# Shaping a minibinder against a YbhB/YbcL family protein

The target was a Raf kinase inhibitor-like protein of the YbhB/YbcL family, from the Asgard group of archaea. Its binding site consisted mostly of loops, where prolines and other hydrophobic residues lay among lysines and arginines.

Target sequence: MGKLKLTSPAFKNNGDMPKKHTCQGDEISPPLKISGVPKNAVSLVLIMTDPDVPIPKMVFAHWVICHMDPNTKSIKEGSSLENAIVGRNGAFQNKYMGPCPPWGKHRYVFKLYALDEKLPLDRKSRKTKVLKLMKGHIIEETELIGLYEKIKDKK

The binder had 84 residues and four helices.

Starting binder sequence: QEEFNEEDEELAKKLEKFFAKRGGDYRFLRILLGALFDYDPEKYREMAKELLKAEDEEEIKRIEYKIWRYLIEYAEKEEEEENQ

The two are predicted to dock like this:
Amino acid sequence: MGKLKLTSPAFKNNGDMPKKHTCQGDEISPPLKISGVPKNAVSLVLIMTDPDVPIPKMVFAHWVICHMDPNTKSIKEGSSLENAIVGRNGAFQNKYMGPCPPWGKHRYVFKLYALDEKLPLDRKSRKTKVLKLMKGHIIEETELIGLYEKIKDKK
Amino acid sequence: QEEFNEEDEELAKKLEKFFAKRGGDYRFLRILLGALFDYDPEKYREMAKELLKAEDEEEIKRIEYKIWRYLIEYAEKEEEEENQ
């Protein structure tokens, strides 16, 4: 068992994500905390996905962050991530895309990877390329899962 | 595992402008377009071009449904091939 840990002060693992971070609120990225990064890590990658989209076997990327400094202890709410590379999400945008499930309660999986190399990634990089290039370079990985279901209007 | 080429870059930019002008909620359609590129980039290019020519919301909804159906059928076909 590795020591790499990813948490959020805004929600518990397998807990509900606040509306603030979704399409029904301000749609700003959640705050995250990182600890236990292996000493031989050269970079970090964070990929946020929705594996519950209504298409079999499809996993949609909501947020792709590459080239994070291995000494990163936190990512502030709404961070611009100036010292990292924000790649393209599944909608081809260089930004966080908040949860907005068309129906049902979906899982939003934040996967954090500690890498032994700084990979040839840039702002055009998408989830598939990132995952491919990470093969053989992952020292440790961990995950944090948030849940969200659209809030319906009340009468 | 195809990467974005210059045509894909232009289509993505045009689609963002298309969605911005219309003011509606196109979140599900954006997800479908991303999935389509991941599975079948040529079909993505075809459907993106058709979408950019759409003139009203009913036509956009028909195209959205076409993409969704295509992806479901694509996934079902892959399962059959895996089980053979």

All structures and binding effects described here were computed, and none were measured. Each step made one or two replacements in the parent sequence, meaning the best design up to that point. Replacements always refer to the binder.

## Helices 1 and 2 beside target R88 and F92

The first step, E9K in helix 1, was expected to hurt binding. Binder E9 had formed a salt bridge with target R88, whereas the lysine put a positive charge near both R88 and K124 of the target. Trading attraction for repulsion was the likely cost, and the glutamate stayed.

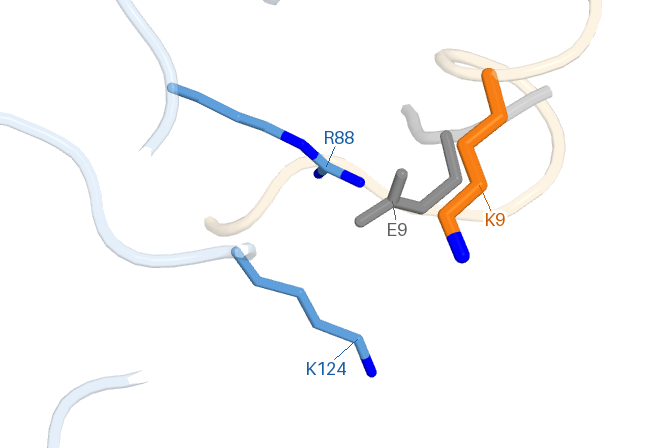
E9K is shown with the old side chain in gray, the new one in orange, and target R88 and K124 in blue. Throughout, dashed lines are the polar contacts of just the one model drawn; the text counts only contacts that most of the models share.

L33D, in helix 2, left predicted affinity about the same and was not kept. Leucine and aspartate both only grazed target F92, which may explain why such a different side chain was tolerated.

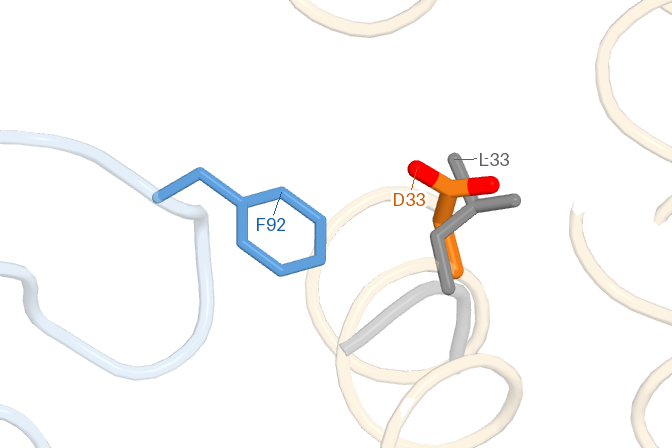
Binder L33D is shown beside target F92.

Farther along helix 2, F37D was strongly disfavored by the calculation. The phenylalanine had rested against target F92 and R126. Aspartate still touched F92 and even formed a salt bridge with R126, but a small charged group apparently could not stand in for a broad aromatic face. The parent sequence kept F37.

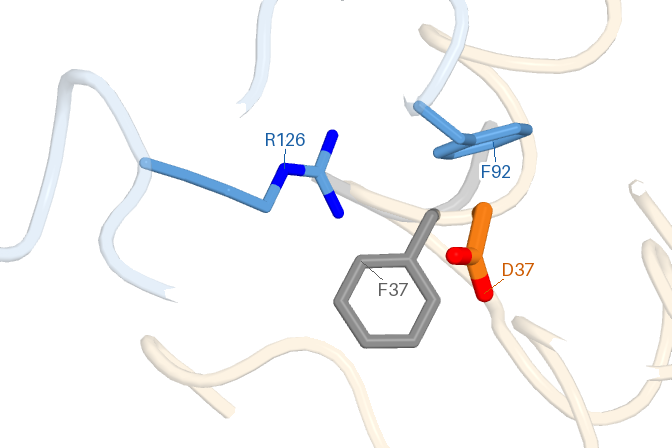
Binder F37D is drawn with target F92 and R126.

## The target's prolines and nearby charges

Predicted affinity was lower with F28Y in helix 2, and it was dropped. Binder F28 had nestled against target P54 and P102, while tyrosine found no stable contact. The hydrogen bond from binder W68 to the backbone of target P54 also disappeared. Tyrosine adds only a hydroxyl, suggesting that this spot had little tolerance for extra length or polarity.

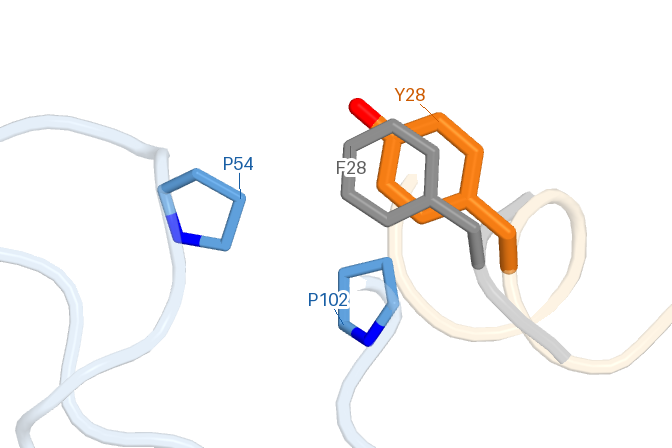
Binder F28Y appears with target P54 and P102.

E3D, in the N-terminal loop, was computed to be roughly neutral and was not adopted. The shorter aspartate lost the salt bridge that E3 had made with target K129 and gained no lasting partner. That bridge probably contributed little, as is common for ion pairs on flexible segments.

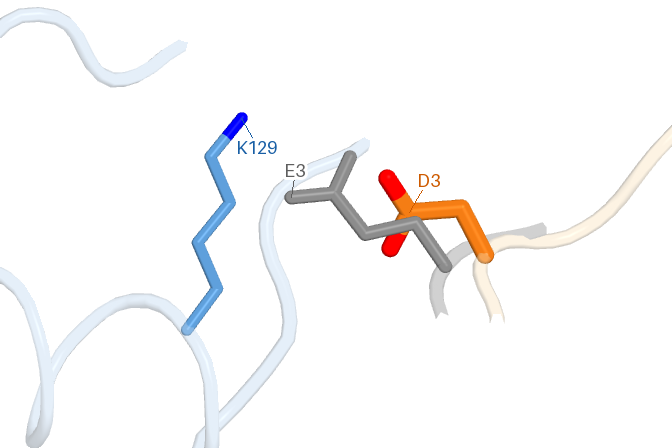
Binder E3D is shown with target K129.

The calculation favored R27S/W68Y, in helices 2 and 4, and this pair became the parent sequence. Serine gave up the arginine's salt bridge with target E27 but stayed against target C100. Tyrosine preserved the tryptophan's packing against target W103 while losing its hydrogen bond to the target P54 backbone. Elsewhere, binder R30 settled against target A91. Smaller side chains may have let the helices seat better, but the contacts did not clearly explain the gain, and neither replacement could be credited alone.

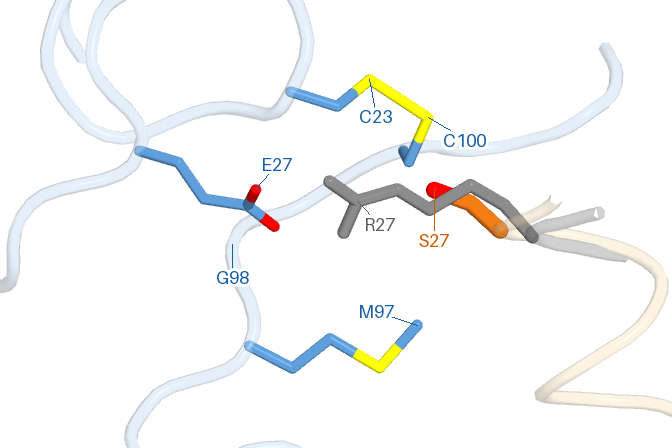
Binder R27S is drawn among target C23, E27, M97, G98 and C100.

## Helix 4 and its neighbors at the interface

L33F/Y68F made little difference to predicted affinity, so the parent sequence stood. Like leucine and aspartate before it, phenylalanine at binder position 33 merely brushed target F92. At binder position 68, packing against target W103 faded to glancing contact with P54, I55 and W103, while binder R30 reached target M97. The tyrosine hydroxyl seemed dispensable, although the two replacements could have offset each other.

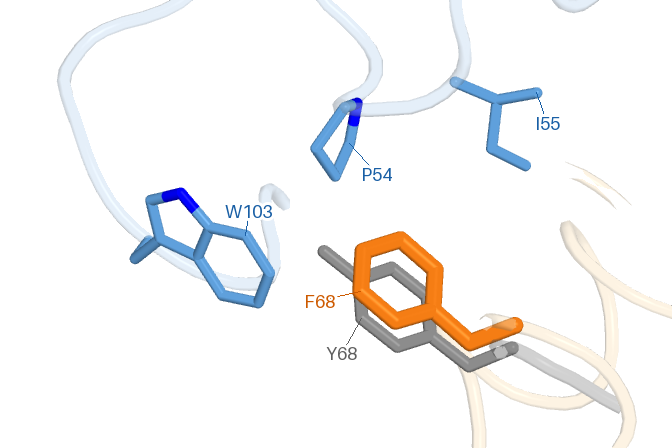
Binder Y68F is shown near target P54, I55 and W103.

E16Y/L71F, in helices 1 and 4, was expected to reduce affinity and was discarded. Binder E16 had hardly reached target Q93, whereas tyrosine lay against it and hydrogen-bonded to target K95. Phenylalanine kept the leucine's contact with target I55, and binder E78 gained a salt bridge with target K57. These added contacts did not account for the outcome.

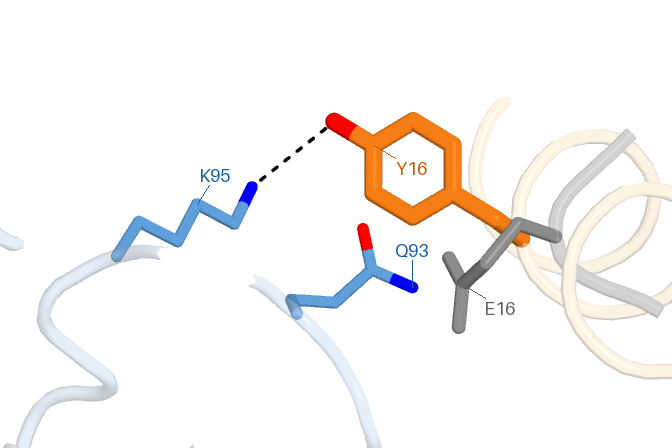
Binder E16Y appears beside target Q93 and K95.

The next step, E9Q/L71F, was computed to be unfavorable and was also set aside. Neutral glutamine reduced the salt bridge with target R88 to a faint contact, and binder F71 again sat against target I55. Binder F28 picked up target W103, while binder R30 lost target A91. The missing charge was a plausible cause, consistent with E9K. However, L71F had appeared in two disfavored pairs, so its bulk may have contributed too.

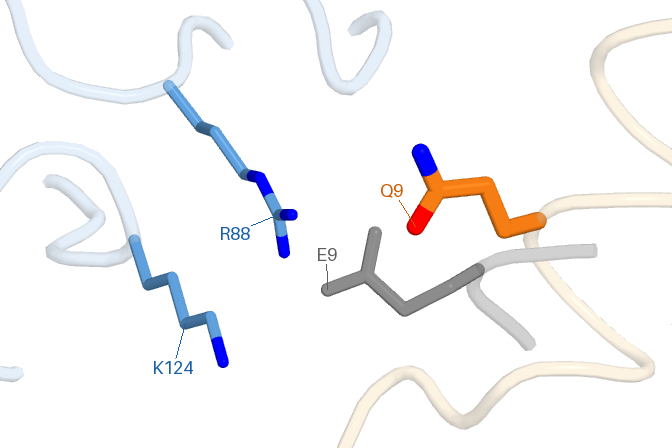
Binder E9Q is drawn with target R88 and K124.

With Y68Q/E82R, both in helix 4, predicted affinity was lower, and neither replacement was kept. Glutamine only skimmed target P54, I55 and W103, where tyrosine had leaned on W103. Arginine turned a salt bridge with target K57 into an encounter between positive charges. Binder E79 formed its own bridge to that lysine, apparently too little to offset the lost ring, the charge reversal or both.

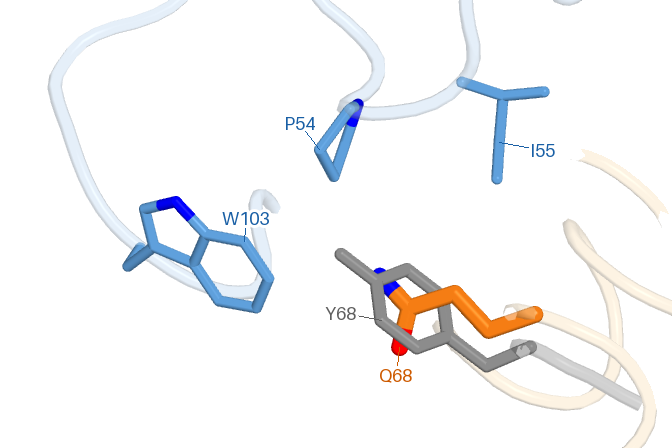
Binder Y68Q is shown with target P54, I55 and W103.

## Around target G90, F92 and R126

F4Y/D25K, a pair of loop replacements, was disfavored by the calculation and was not carried forward. Tyrosine lay against target F92 as phenylalanine had, but lysine lost the aspartate's salt bridge with target K150. Binder A12 and Y44 gained packing against target F92, and binder R30 exchanged its contact with target A91 for a hydrogen bond to Q93. The broken salt bridge offered the simplest explanation, though a cost from the tyrosine could not be excluded.

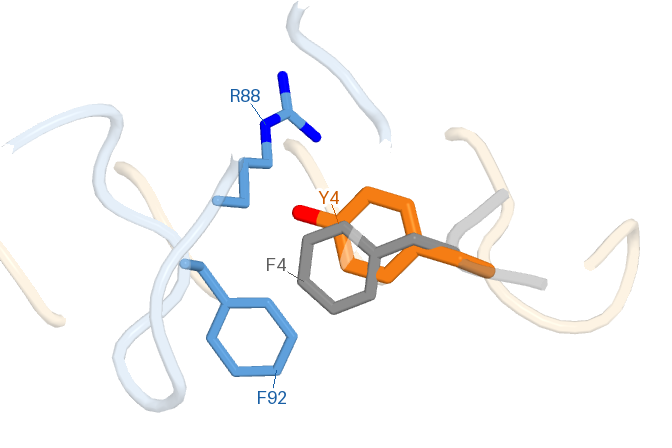
Binder F4Y appears with target R88 and F92.

In helix 2, G34N was expected to hurt binding, and glycine was retained. It had made only slight contact with target G90 and F92. Asparagine pressed against target M58, F60 and G90 and hydrogen-bonded to the G90 backbone. Binder S27, F28 and I31 also gained contacts, with target C100, W103 and V53 respectively. The contacts alone gave no reason for a penalty, but fitting a polar amide into a tight, largely hydrophobic space may have cost more than it returned.

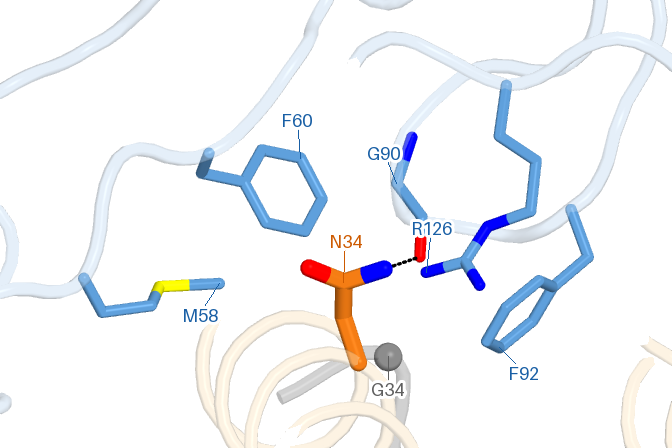
Binder G34N is drawn among target M58, F60, G90, F92 and R126.

In the N-terminal loop, F4L was expected to enhance affinity, and it joined R27S/W68Y in the parent sequence. Leucine kept the phenylalanine's contact with target F92 and also packed against target R126. Binder Y44, in helix 3, regained the contact with F92 that it had made in the starting design. A smaller, branched side chain probably fitted this corner better than a flat ring.

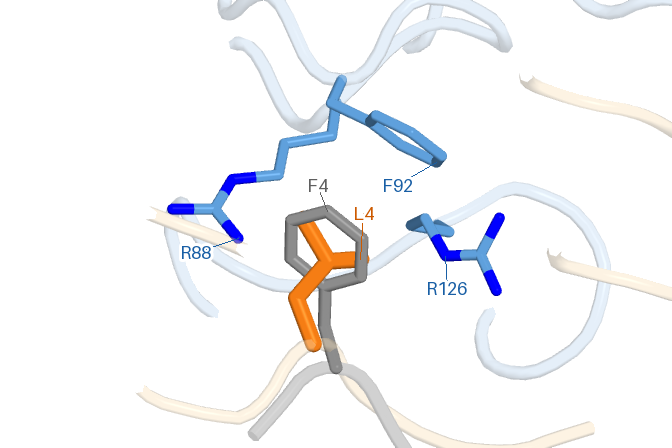
Binder F4L is shown with target R88, F92 and R126.

G34D/Y44F was computed to be unfavorable, leaving the parent sequence unchanged. Unlike glycine, aspartate lodged against target M58, F60 and G90 and formed a salt bridge with R126. Binder position 44 stayed against target F92, now joined by binder A12. Binder Q1 shifted from target T128 to R126, and binder E2 paired with target K132. Y44F was not tested alone, but the parallel with G34N suggested that crowding or burial of a polar group at position 34 was responsible.

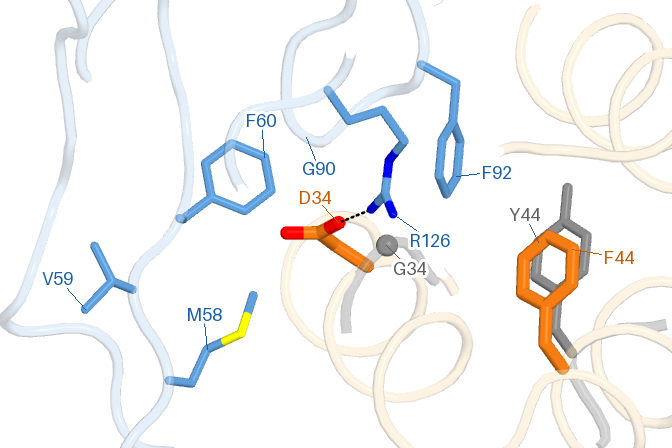
Binder G34D/Y44F appears with target M58, V59, F60, G90, F92 and R126.

## Helix 2 along target M97 to W103

The calculation disfavored F28H, which was not kept. In the parent sequence, binder F28 now touched target P54, P102 and W103, while histidine held on to P102 alone. Its smaller, more polar ring seemed unable to span this hydrophobic patch.

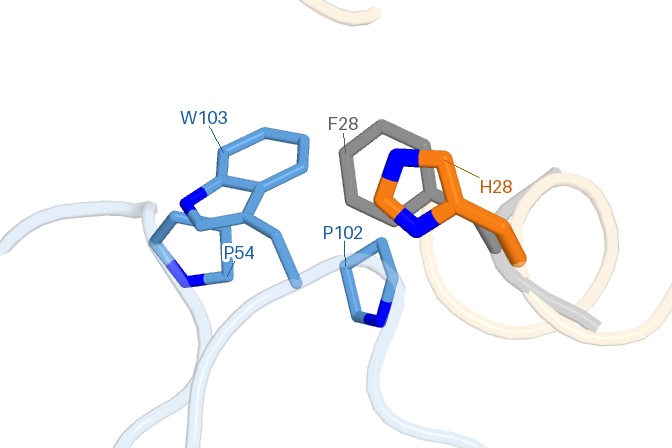
Binder F28H is drawn beside target P54, P102 and W103.

At the same position, F28L was expected to reduce affinity, so phenylalanine remained. Leucine likewise reached only target P102, although binder Y68 gained packing against target I55. Being hydrophobic was apparently not enough. Together with tyrosine and histidine, this result pointed to a preference for a flat, nonpolar ring of phenylalanine's size, a shape that stacks well against prolines.

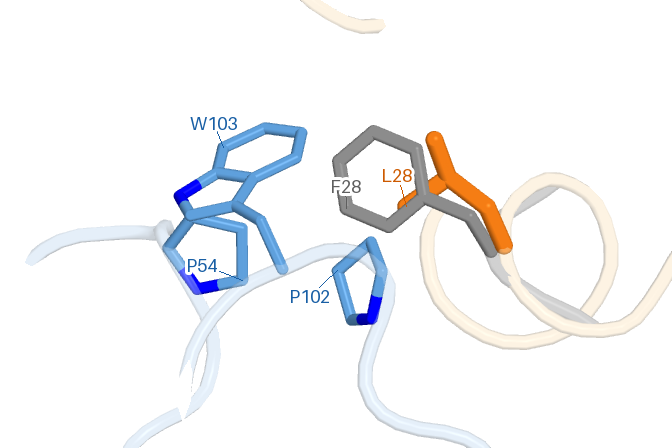
Binder F28L is shown with target P54, P102 and W103.

Predicted affinity hardly moved with R30Y, and it was not adopted. The arginine had lain across target A91 and M97. Tyrosine kept only A91, while binder A12 gained contact with target F92. Neither the positive charge nor the reach to M97 appeared essential.

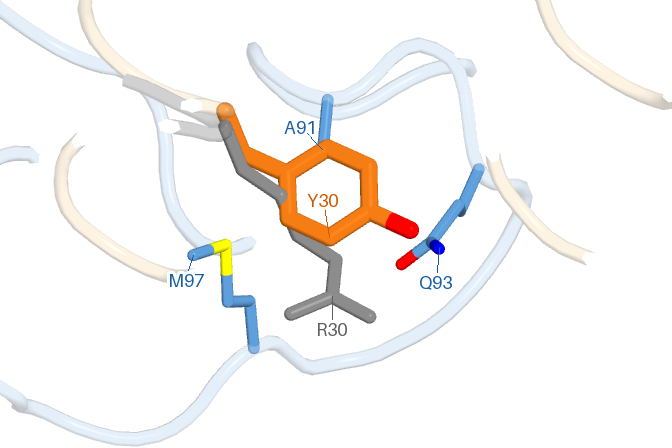
Binder R30Y appears near target A91, Q93 and M97.

## The edges at target P56 and K129

I72L, in helix 4, was computed to be about neutral, and the parent sequence kept isoleucine. That residue had rested on target P56, whereas leucine only grazed P54 and P56. Binder Y68 gained packing against target P54 and a hydrogen bond to its backbone, while binder L32 lost target I55. These gains and losses may have canceled out.

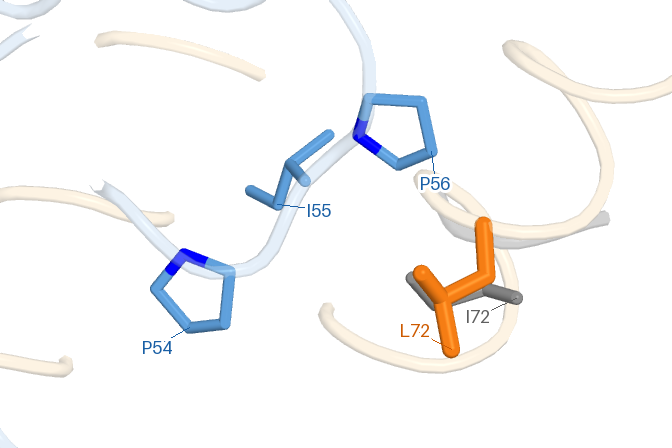
Binder I72L is drawn with target P54, I55 and P56.

E2D, in the N-terminal loop, was expected neither to help nor to hurt, and it was left out. Binder E2 had used its backbone to hydrogen-bond with target R126. Aspartate instead lay against target K129 and formed a salt bridge with K132, while binder Q1 took over the bond to R126 and stopped packing against target T128. This end of the binder seemed to have several comparable arrangements.

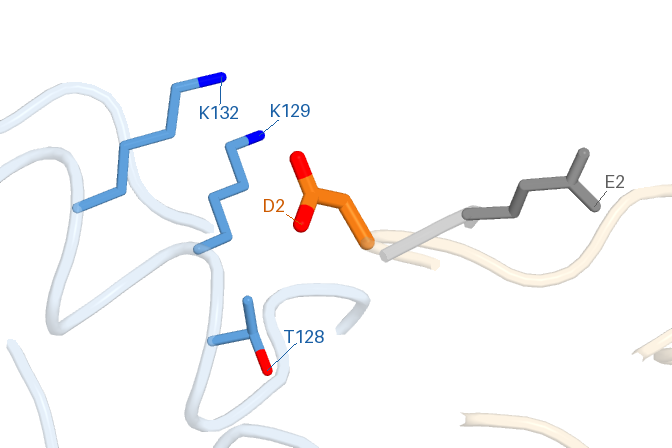
Binder E2D is shown with target T128, K129 and K132, with the old binder laid onto the new pose.

## What this target wants from a binder

The best design carried F4L/R27S/W68Y. The calculation favored it by a large margin over the starting sequence, and its interface was predicted with confidence.

Final binder sequence: QEELNEEDEELAKKLEKFFAKRGGDYSFLRILLGALFDYDPEKYREMAKELLKAEDEEEIKRIEYKIYRYLIEYAEKEEEEENQ

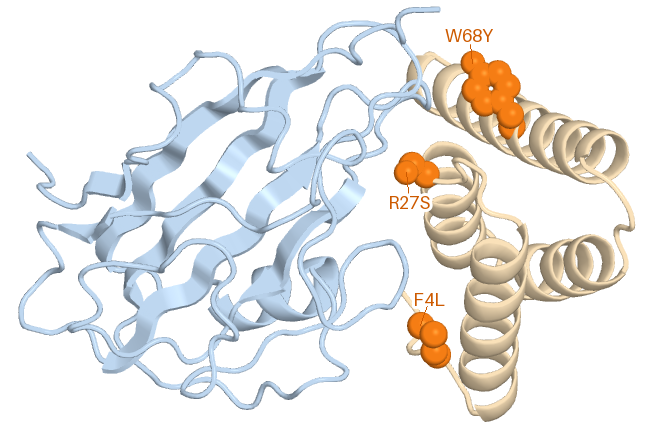
The whole final complex is shown with the target in pale blue, the binder in pale orange, and the F4L, R27S and W68Y side chains as orange spheres.

The predictions favored a hydrophobic face on binder helix 2, with the clearest support for two phenylalanines: F28 against target P54, P102 and W103, and F37 against target F92 and R126. Between them, glycine was preferred at position 34. Binder I31, L32 and A35 covered target F60, I55 and M58 in the model, although they were never varied.

Around that core, the calculation preferred leucine to phenylalanine at binder position 4, and serine at 27 together with tyrosine at 68. Binder L71, I72 and A75 supplied aliphatic packing against target I55 and P56. An acidic side chain was favored at binder position 9, opposite target R88. The same probably held for binder D25 and E82, opposite target K150 and K57, though these were changed only in pairs. Binder positions 2, 3, 30, 33 and 72 tolerated the replacements tried.

The predictions argued against placing positive charges opposite the target's basic residues, replacing either core phenylalanine, or putting a polar side chain at binder position 34. Less certainly, they also argued against enlarging binder L71. Extra contacts often accompanied lower predicted affinity, so the better guide appeared to be whether a side chain's size, shape and charge suited its part of the target.